A binder for this site on the FeoA-like domain-containing protein of the Corynebacterium ferrous iron transporter faces a mixed chemical problem. Greasy methionine and leucine side chains on a helix lie near a strand with backbone groups available for hydrogen bonding, and just beyond that strand sit negatively charged aspartates. A single binder surface has to suit them all.

The target sequence is: MLSLFSIPVGHSCVLQHVGEEFLSRPMRQRMAELGLRAGTHIAICQKTAGGGRVLRIGNTRYAVDKDTSKQLMVAAGEN

The starting binder is a nanobody with this sequence: QVQLQESGGGLVQAGGSLRLSCAASGSTFSDLIMGWYRQAPGKLRELVAAISTGGRTDYADSVKGRFTISRDNAKNTVYLQMNSLKAEDTAVYYCNALLMTRITIRSYWGQGTQVTVSS

Every structure and outcome here reflects how a prediction model sees the interface, and none is a laboratory measurement. Residues are numbered sequentially along each chain, not by an antibody scheme.

At the start, the binder's CDR3 loop pairs with the backbone of target Ala63 and Asp65, and lays Leu98 and Met100 against the helix. CDR1 and CDR2 gather around target Pro26, while framework residues Tyr37 and Trp109 meet target Phe22. Each variant makes one edit to the current lead, the best binder design so far, and is compared with it.

## Variant 1: Thr104 to Leu

Binder Thr104, in CDR3, only grazes target Ala63. With leucine in its place, predicted binding is about the same, and the edit is not kept. Leucine does rest against Ala63, but contact with so small a side chain probably adds little.

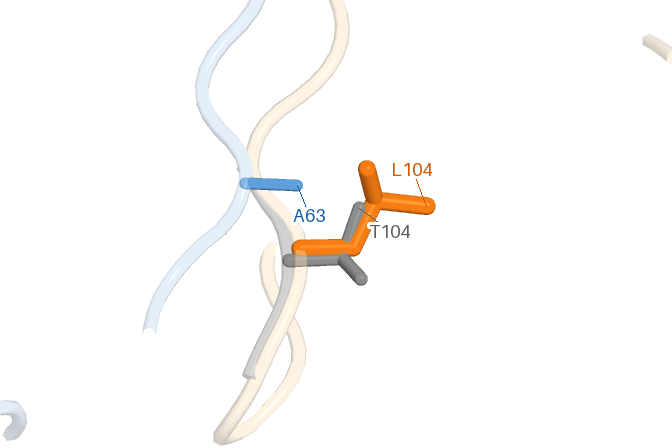
Thr104 to Leu beside target Ala63, with the old side chain in gray, the new one in orange and the target in blue. These views use one predicted model apiece and draw its polar contacts as dashes; a bond that most other predictions lack is treated as absent in the text.

## Variant 2: Ile103 to Gly

This edit removes the side chain of CDR3 residue Ile103, whose backbone hydrogen-bonds to that of target Ala63. The variant ranks about level with the current lead, which stays. Glycine makes the same bond, suggesting that in this design the main chain does most of the work here.

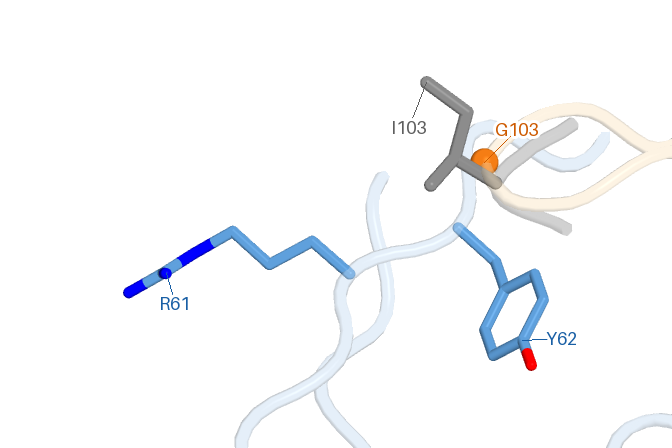
Ile103 to Gly, with target Arg61 and Tyr62.

## Variant 3: Ile105 to Tyr

Ile105 in CDR3 pairs with the backbone of target Ala63 and Asp65, and its side chain touches target Val64 and Thr68. Predicted affinity falls with tyrosine, so isoleucine remains. The variant has no reliably modelled pose and hence no contacts to read, though the large ring may be hard to fit beside the strand.

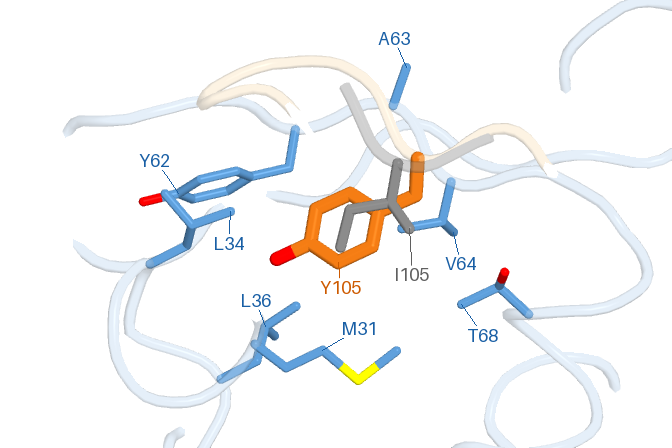
Ile105 to Tyr among target Met31, Leu34, Tyr62, Val64 and Thr68.

## Variant 4: Leu98 to Gln

Leu98 in CDR3 leans on Met27 of the target helix. Swapping it for polar glutamine leaves predicted affinity essentially unchanged, and the edit is set aside. Glutamine touches target Leu23 and Met27 and hydrogen-bonds to the backbone of target Phe22 and Ser24, as well as to the Ser24 side chain. Other contacts shift, with binder Asp58 losing its bond to target Arg25. Such losses, and the cost of taking an amide out of water, may cancel the gains.

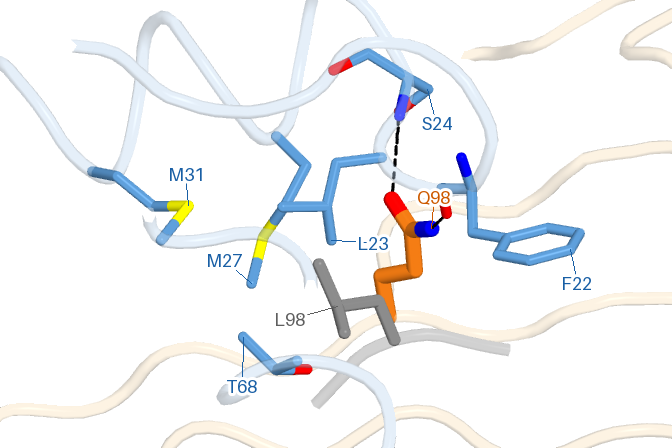
Leu98 to Gln, with target Phe22, Leu23, Ser24 and Met27.

## Variant 5: Ala50 to Val

Ala50 in CDR2 makes only glancing contact with target Ser24. The valine variant is expected to be a far weaker binder and is dropped. No dependable pose emerges. One plausible reading is that the surfaces approach too closely here to admit a branched side chain.

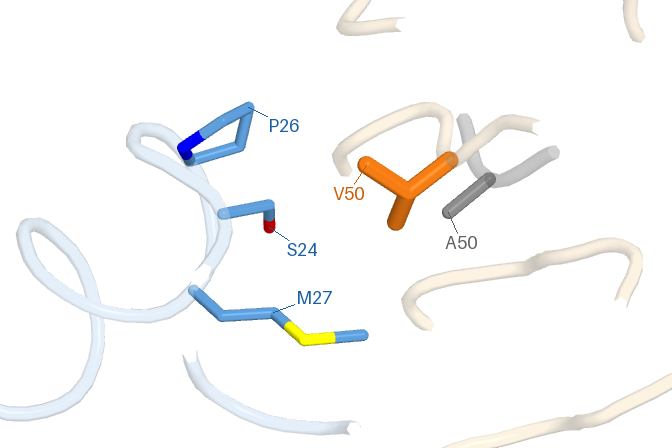
Ala50 to Val near target Ser24, Pro26 and Met27.

## Variant 6: Ile105 to Ala

Here alanine trims the CDR3 side chain that touches target Val64 and Thr68. Predicted binding is stronger, and this variant becomes the current lead.

Ala105 gives up those contacts, touches target Tyr62 and keeps its backbone pairing with target Ala63 and Asp65. Its neighbours gain hydrogen bonds: the backbones of binder Thr101 and Thr104 reach Tyr62, and the Thr104 side chain reaches the Ala63 backbone. A smaller residue seems to let the loop settle more closely along the strand.

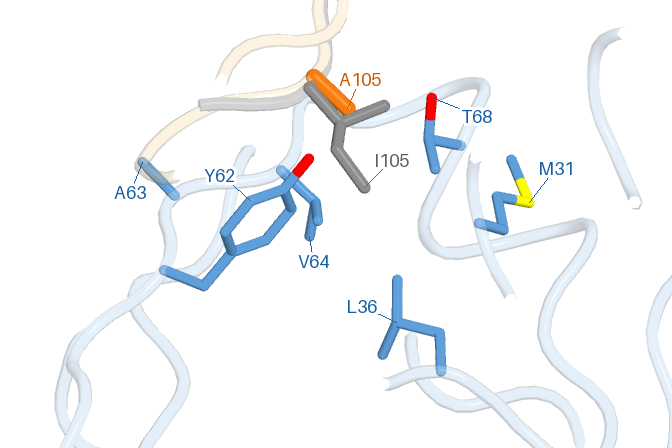
Ile105 to Ala, with target Tyr62, Ala63, Val64 and Thr68.

## Variant 7: Ser107 to Ala

In the current lead, the hydroxyl of CDR3 residue Ser107 hydrogen-bonds to target Asp65 and Asp67, and its backbone also bonds to Asp65. On changing to alanine, predicted affinity falls sharply, so serine stays. Only the backbone bond survives. The acidic patch probably needs a polar partner, a role that a methyl group cannot fill.

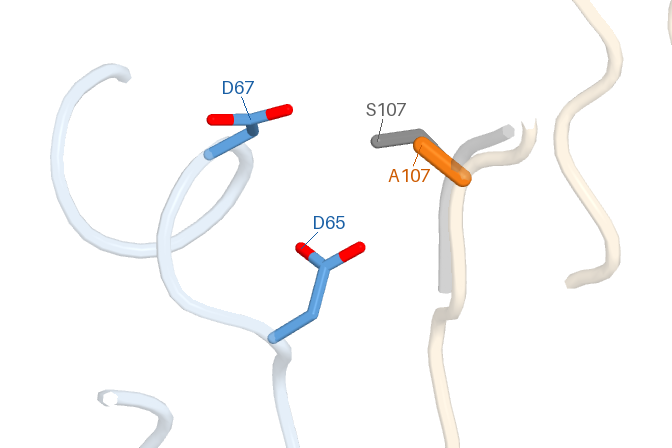
Ser107 to Ala beside target Asp65 and Asp67.

## Variant 8: Ser52 to Met

Ser52 in CDR2 sits against target Pro26. The methionine variant ranks lower and is not carried forward. The longer side chain reaches target Met27 as well as Pro26, but binder Ile33 loses contact with target Pro26 and Arg30, and the backbone of binder Met100 loses its bond to Arg30. Methionine appears to win its place by disturbing its neighbours.

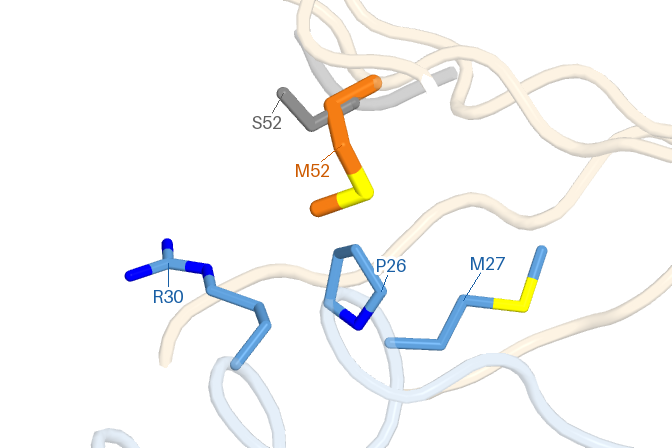
Ser52 to Met, with target Pro26, Met27 and Arg30.

## Variant 9: Ser107 to Asp

Aspartate now replaces the CDR3 serine that bonds to target Asp65 and Asp67. Predicted binding is much weaker, and the current lead stands. The complex cannot be modelled with confidence, but repulsion is a likely cause, since the edit brings a negative charge toward acidic side chains.

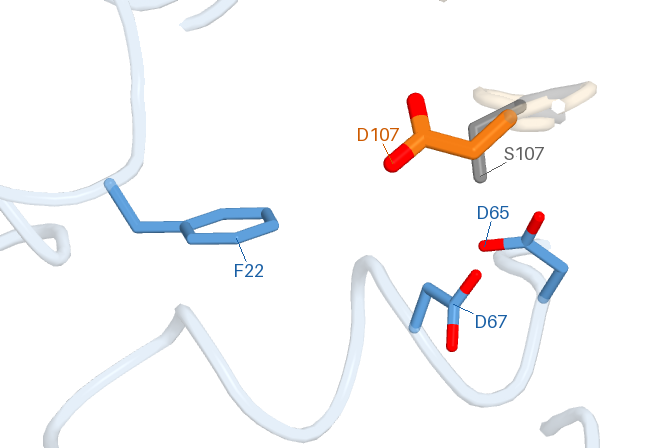
Ser107 to Asp, laid onto the earlier design's pose, with target Phe22, Asp65 and Asp67.

## Variant 10: Leu98 to Phe

Binder Leu98, which touches target Met27, is exchanged for an aromatic residue. The result is expected to be a stronger binder, and the current lead now carries both Phe98 and Ala105.

The ring spans target Met27 and Met31, and binder Met100 gains contact with target Leu36. Aromatic rings sit well against flexible, polarizable methionines, which probably explains the gain. It comes despite some losses: binder Thr104 and Ala105 let go of target Tyr62, and the side chain of binder Ser107 no longer bonds to target Asp65.

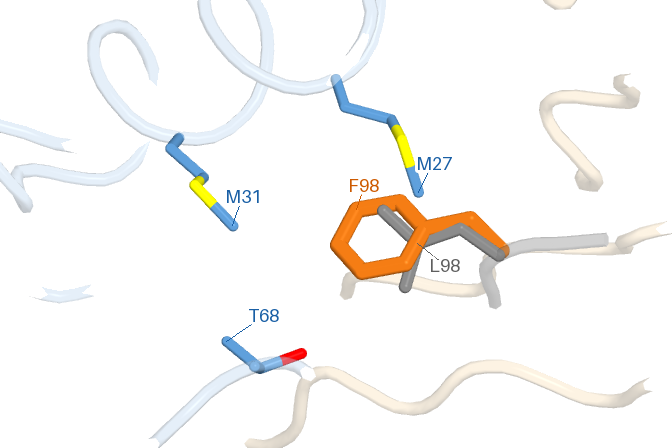
Leu98 to Phe, with target Met27, Met31 and Thr68.

## Variant 11: Ile103 to Gly

Binder Ile103 still pairs with the backbone of target Ala63 when glycine is tried in the current lead. This time the variant ranks lower, and isoleucine is retained. The pairing persists and binder Ala105 gains contact with target Val64, but binder Thr104 loses its bond to Ala63. Glycine's flexibility may cost more in the loop's present arrangement than in the starting one, so a neutral result need not transfer between designs.

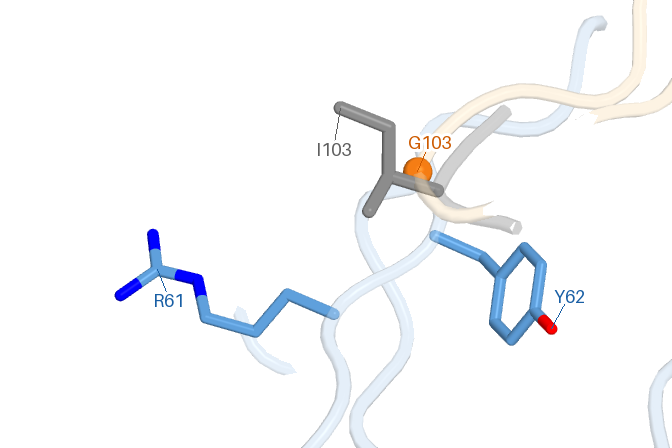
Ile103 to Gly near target Arg61 and Tyr62.

## Variant 12: Ala105 to Phe

Binder Ala105 now engages only the backbone of target Ala63 and Asp65. With phenylalanine, predicted affinity falls steeply, and the edit is discarded. The pairing holds and the ring touches target Leu34, Leu36, Tyr62 and Val64. However, binder Ile33 loses contact with target Arg30, while binder Met100 loses its Arg30 bond and its Leu36 contact. The ring may wedge the binder away from the helix.

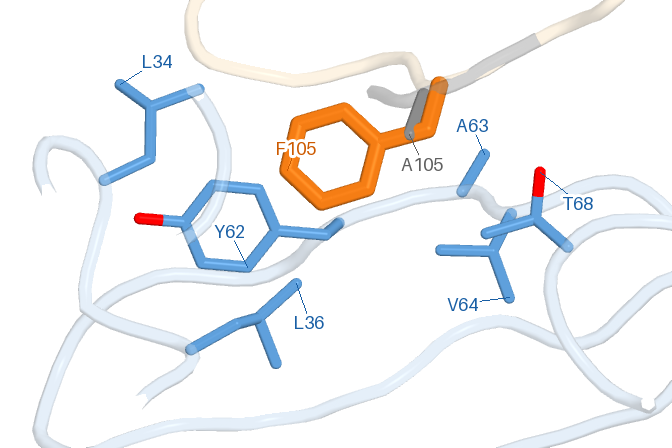
Ala105 to Phe among target Leu34, Leu36, Tyr62 and Val64.

## Variant 13: Thr104 to Leu

The side chain of binder Thr104 now hydrogen-bonds to the backbone of target Ala63. Leucine makes no appreciable difference to predicted binding, so threonine stays. Nonpolar contact with Ala63 replaces the bond, apparently an even trade.

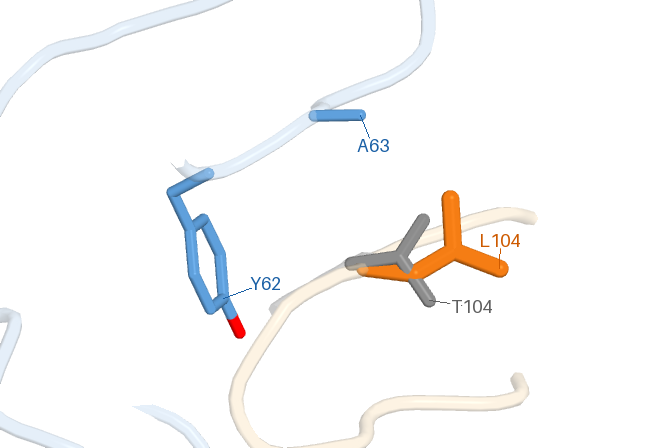
Thr104 to Leu, with target Tyr62 and Ala63.

## Variant 14: Ser107 to Asn

In the current lead, binder Ser107 bonds to target Asp65 through its backbone alone. Predicted affinity rises with asparagine, which joins Phe98 and Ala105 in the current lead.

Asn107 keeps the backbone bond and adds side-chain hydrogen bonds to target Asp65 and Thr68, although binder Arg106 loses its contact with Asp65. The amide reaches farther than a hydroxyl and donates hydrogen bonds without carrying aspartate's charge, which likely suits this acidic patch.

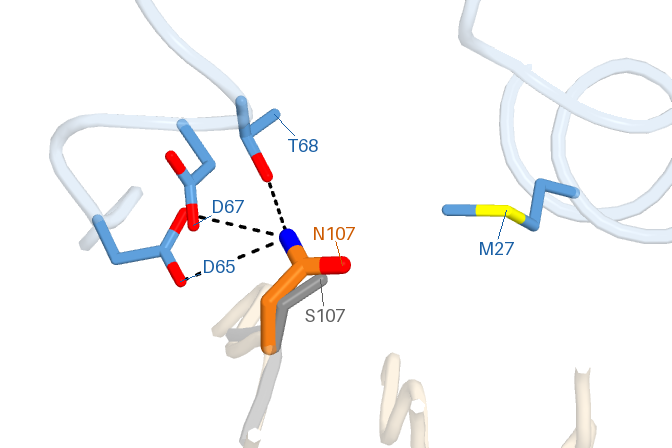
Ser107 to Asn, with target Asp65, Asp67 and Thr68.

## Variant 15: Ala105 to Leu

Leucine replaces binder Ala105, the backbone partner of target Ala63 and Asp65. This variant ranks far lower and is not kept. Leucine preserves the pairing and reaches target Met31, Val64 and Thr68. Meanwhile binder Ile33 parts from target Arg30, binder Met100 from target Leu36, and binder Thr101 from target Tyr62. As with phenylalanine, local bulk seems to spoil the wider fit.

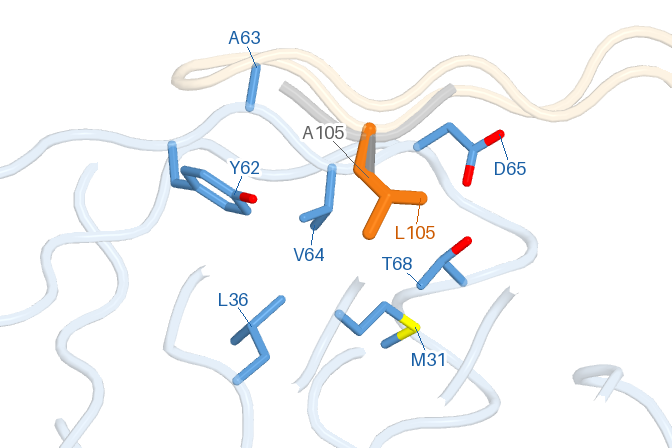
Ala105 to Leu among target Met31, Leu36, Tyr62, Val64 and Thr68.

## Variant 16: Ala105 to Val

Valine is a smaller step up from binder Ala105, which pairs with target Ala63 and Asp65. Predicted binding is weaker, and alanine remains. Valine keeps the pairing and touches target Val64 and Thr68, as the original isoleucine does, but binder Met100 and Thr101 lose their contacts with target Tyr62. Even modest branching appears to hinder the loop's approach.

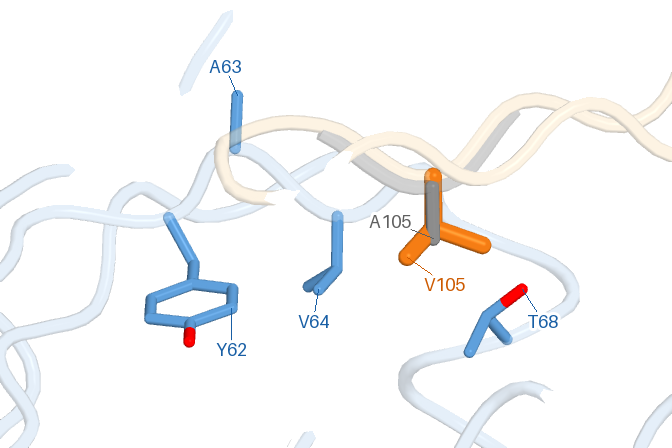
Ala105 to Val, with target Tyr62, Ala63, Val64 and Thr68.

## Variant 17: Thr104 to Val

Binder Thr104 bonds to target Tyr62 through its backbone and to the backbone of target Ala63 through its hydroxyl. Valine, similar in shape but nonpolar, ranks about the same and is not adopted. It rests on Ala63 without either bond, suggesting that packing can stand in for them here.

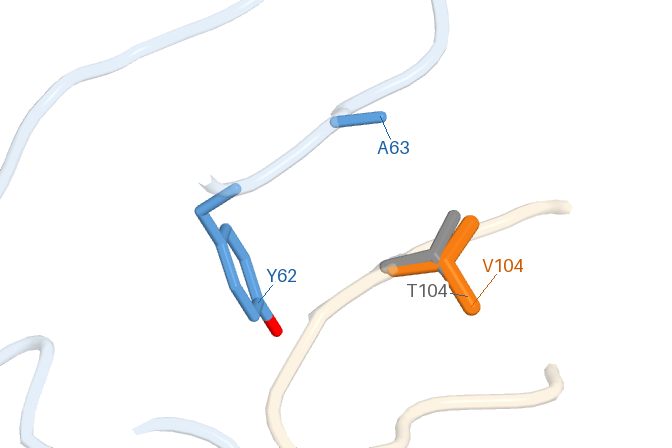
Thr104 to Val beside target Tyr62 and Ala63.

## The overall best design

The best design combines Ile105 to Ala, Leu98 to Phe and Ser107 to Asn, all in CDR3. Its predicted binding is far stronger than that of the starting nanobody, and its interface is modelled with confidence.

Its sequence is: QVQLQESGGGLVQAGGSLRLSCAASGSTFSDLIMGWYRQAPGKLRELVAAISTGGRTDYADSVKGRFTISRDNAKNTVYLQMNSLKAEDTAVYYCNAFLMTRITARNYWGQGTQVTVSS

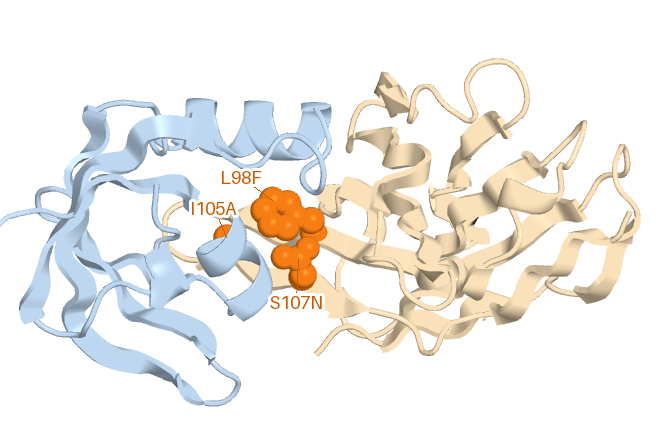
The whole final complex, with the target in pale blue, the binder in pale orange and the side chains that differ from the start as orange spheres.

## What this target wants from a binder

The predictions favor a CDR3 that lies close along the target strand, with binder residues 103 and 105 pairing with the backbone at target Ala63 and, for 105, Asp65. Alanine is the best residue tried at 105. Every larger one fares worse, even when it touches more of the target. Binder position 104 accepts threonine, valine or leucine, while isoleucine is a safer choice than glycine at 103.

Against the helix, the predictions favor hydrophobic side chains: an aromatic ring at binder position 98 for target Met27 and Met31, alongside binder Met100 and Ile33. Near target Asp65, they favor an uncharged hydrogen-bond donor at binder position 107, with asparagine ahead of serine. Binder Tyr37, Leu47, Asp58 and Trp109 complete the modelled interface around target Phe22 to Pro26, though no edit tests them.

The changes to avoid, on these predictions, are a negative charge or a loss of polarity at binder position 107, and added bulk at 105 or in CDR2, where valine at 50 and methionine at 52 both rank lower.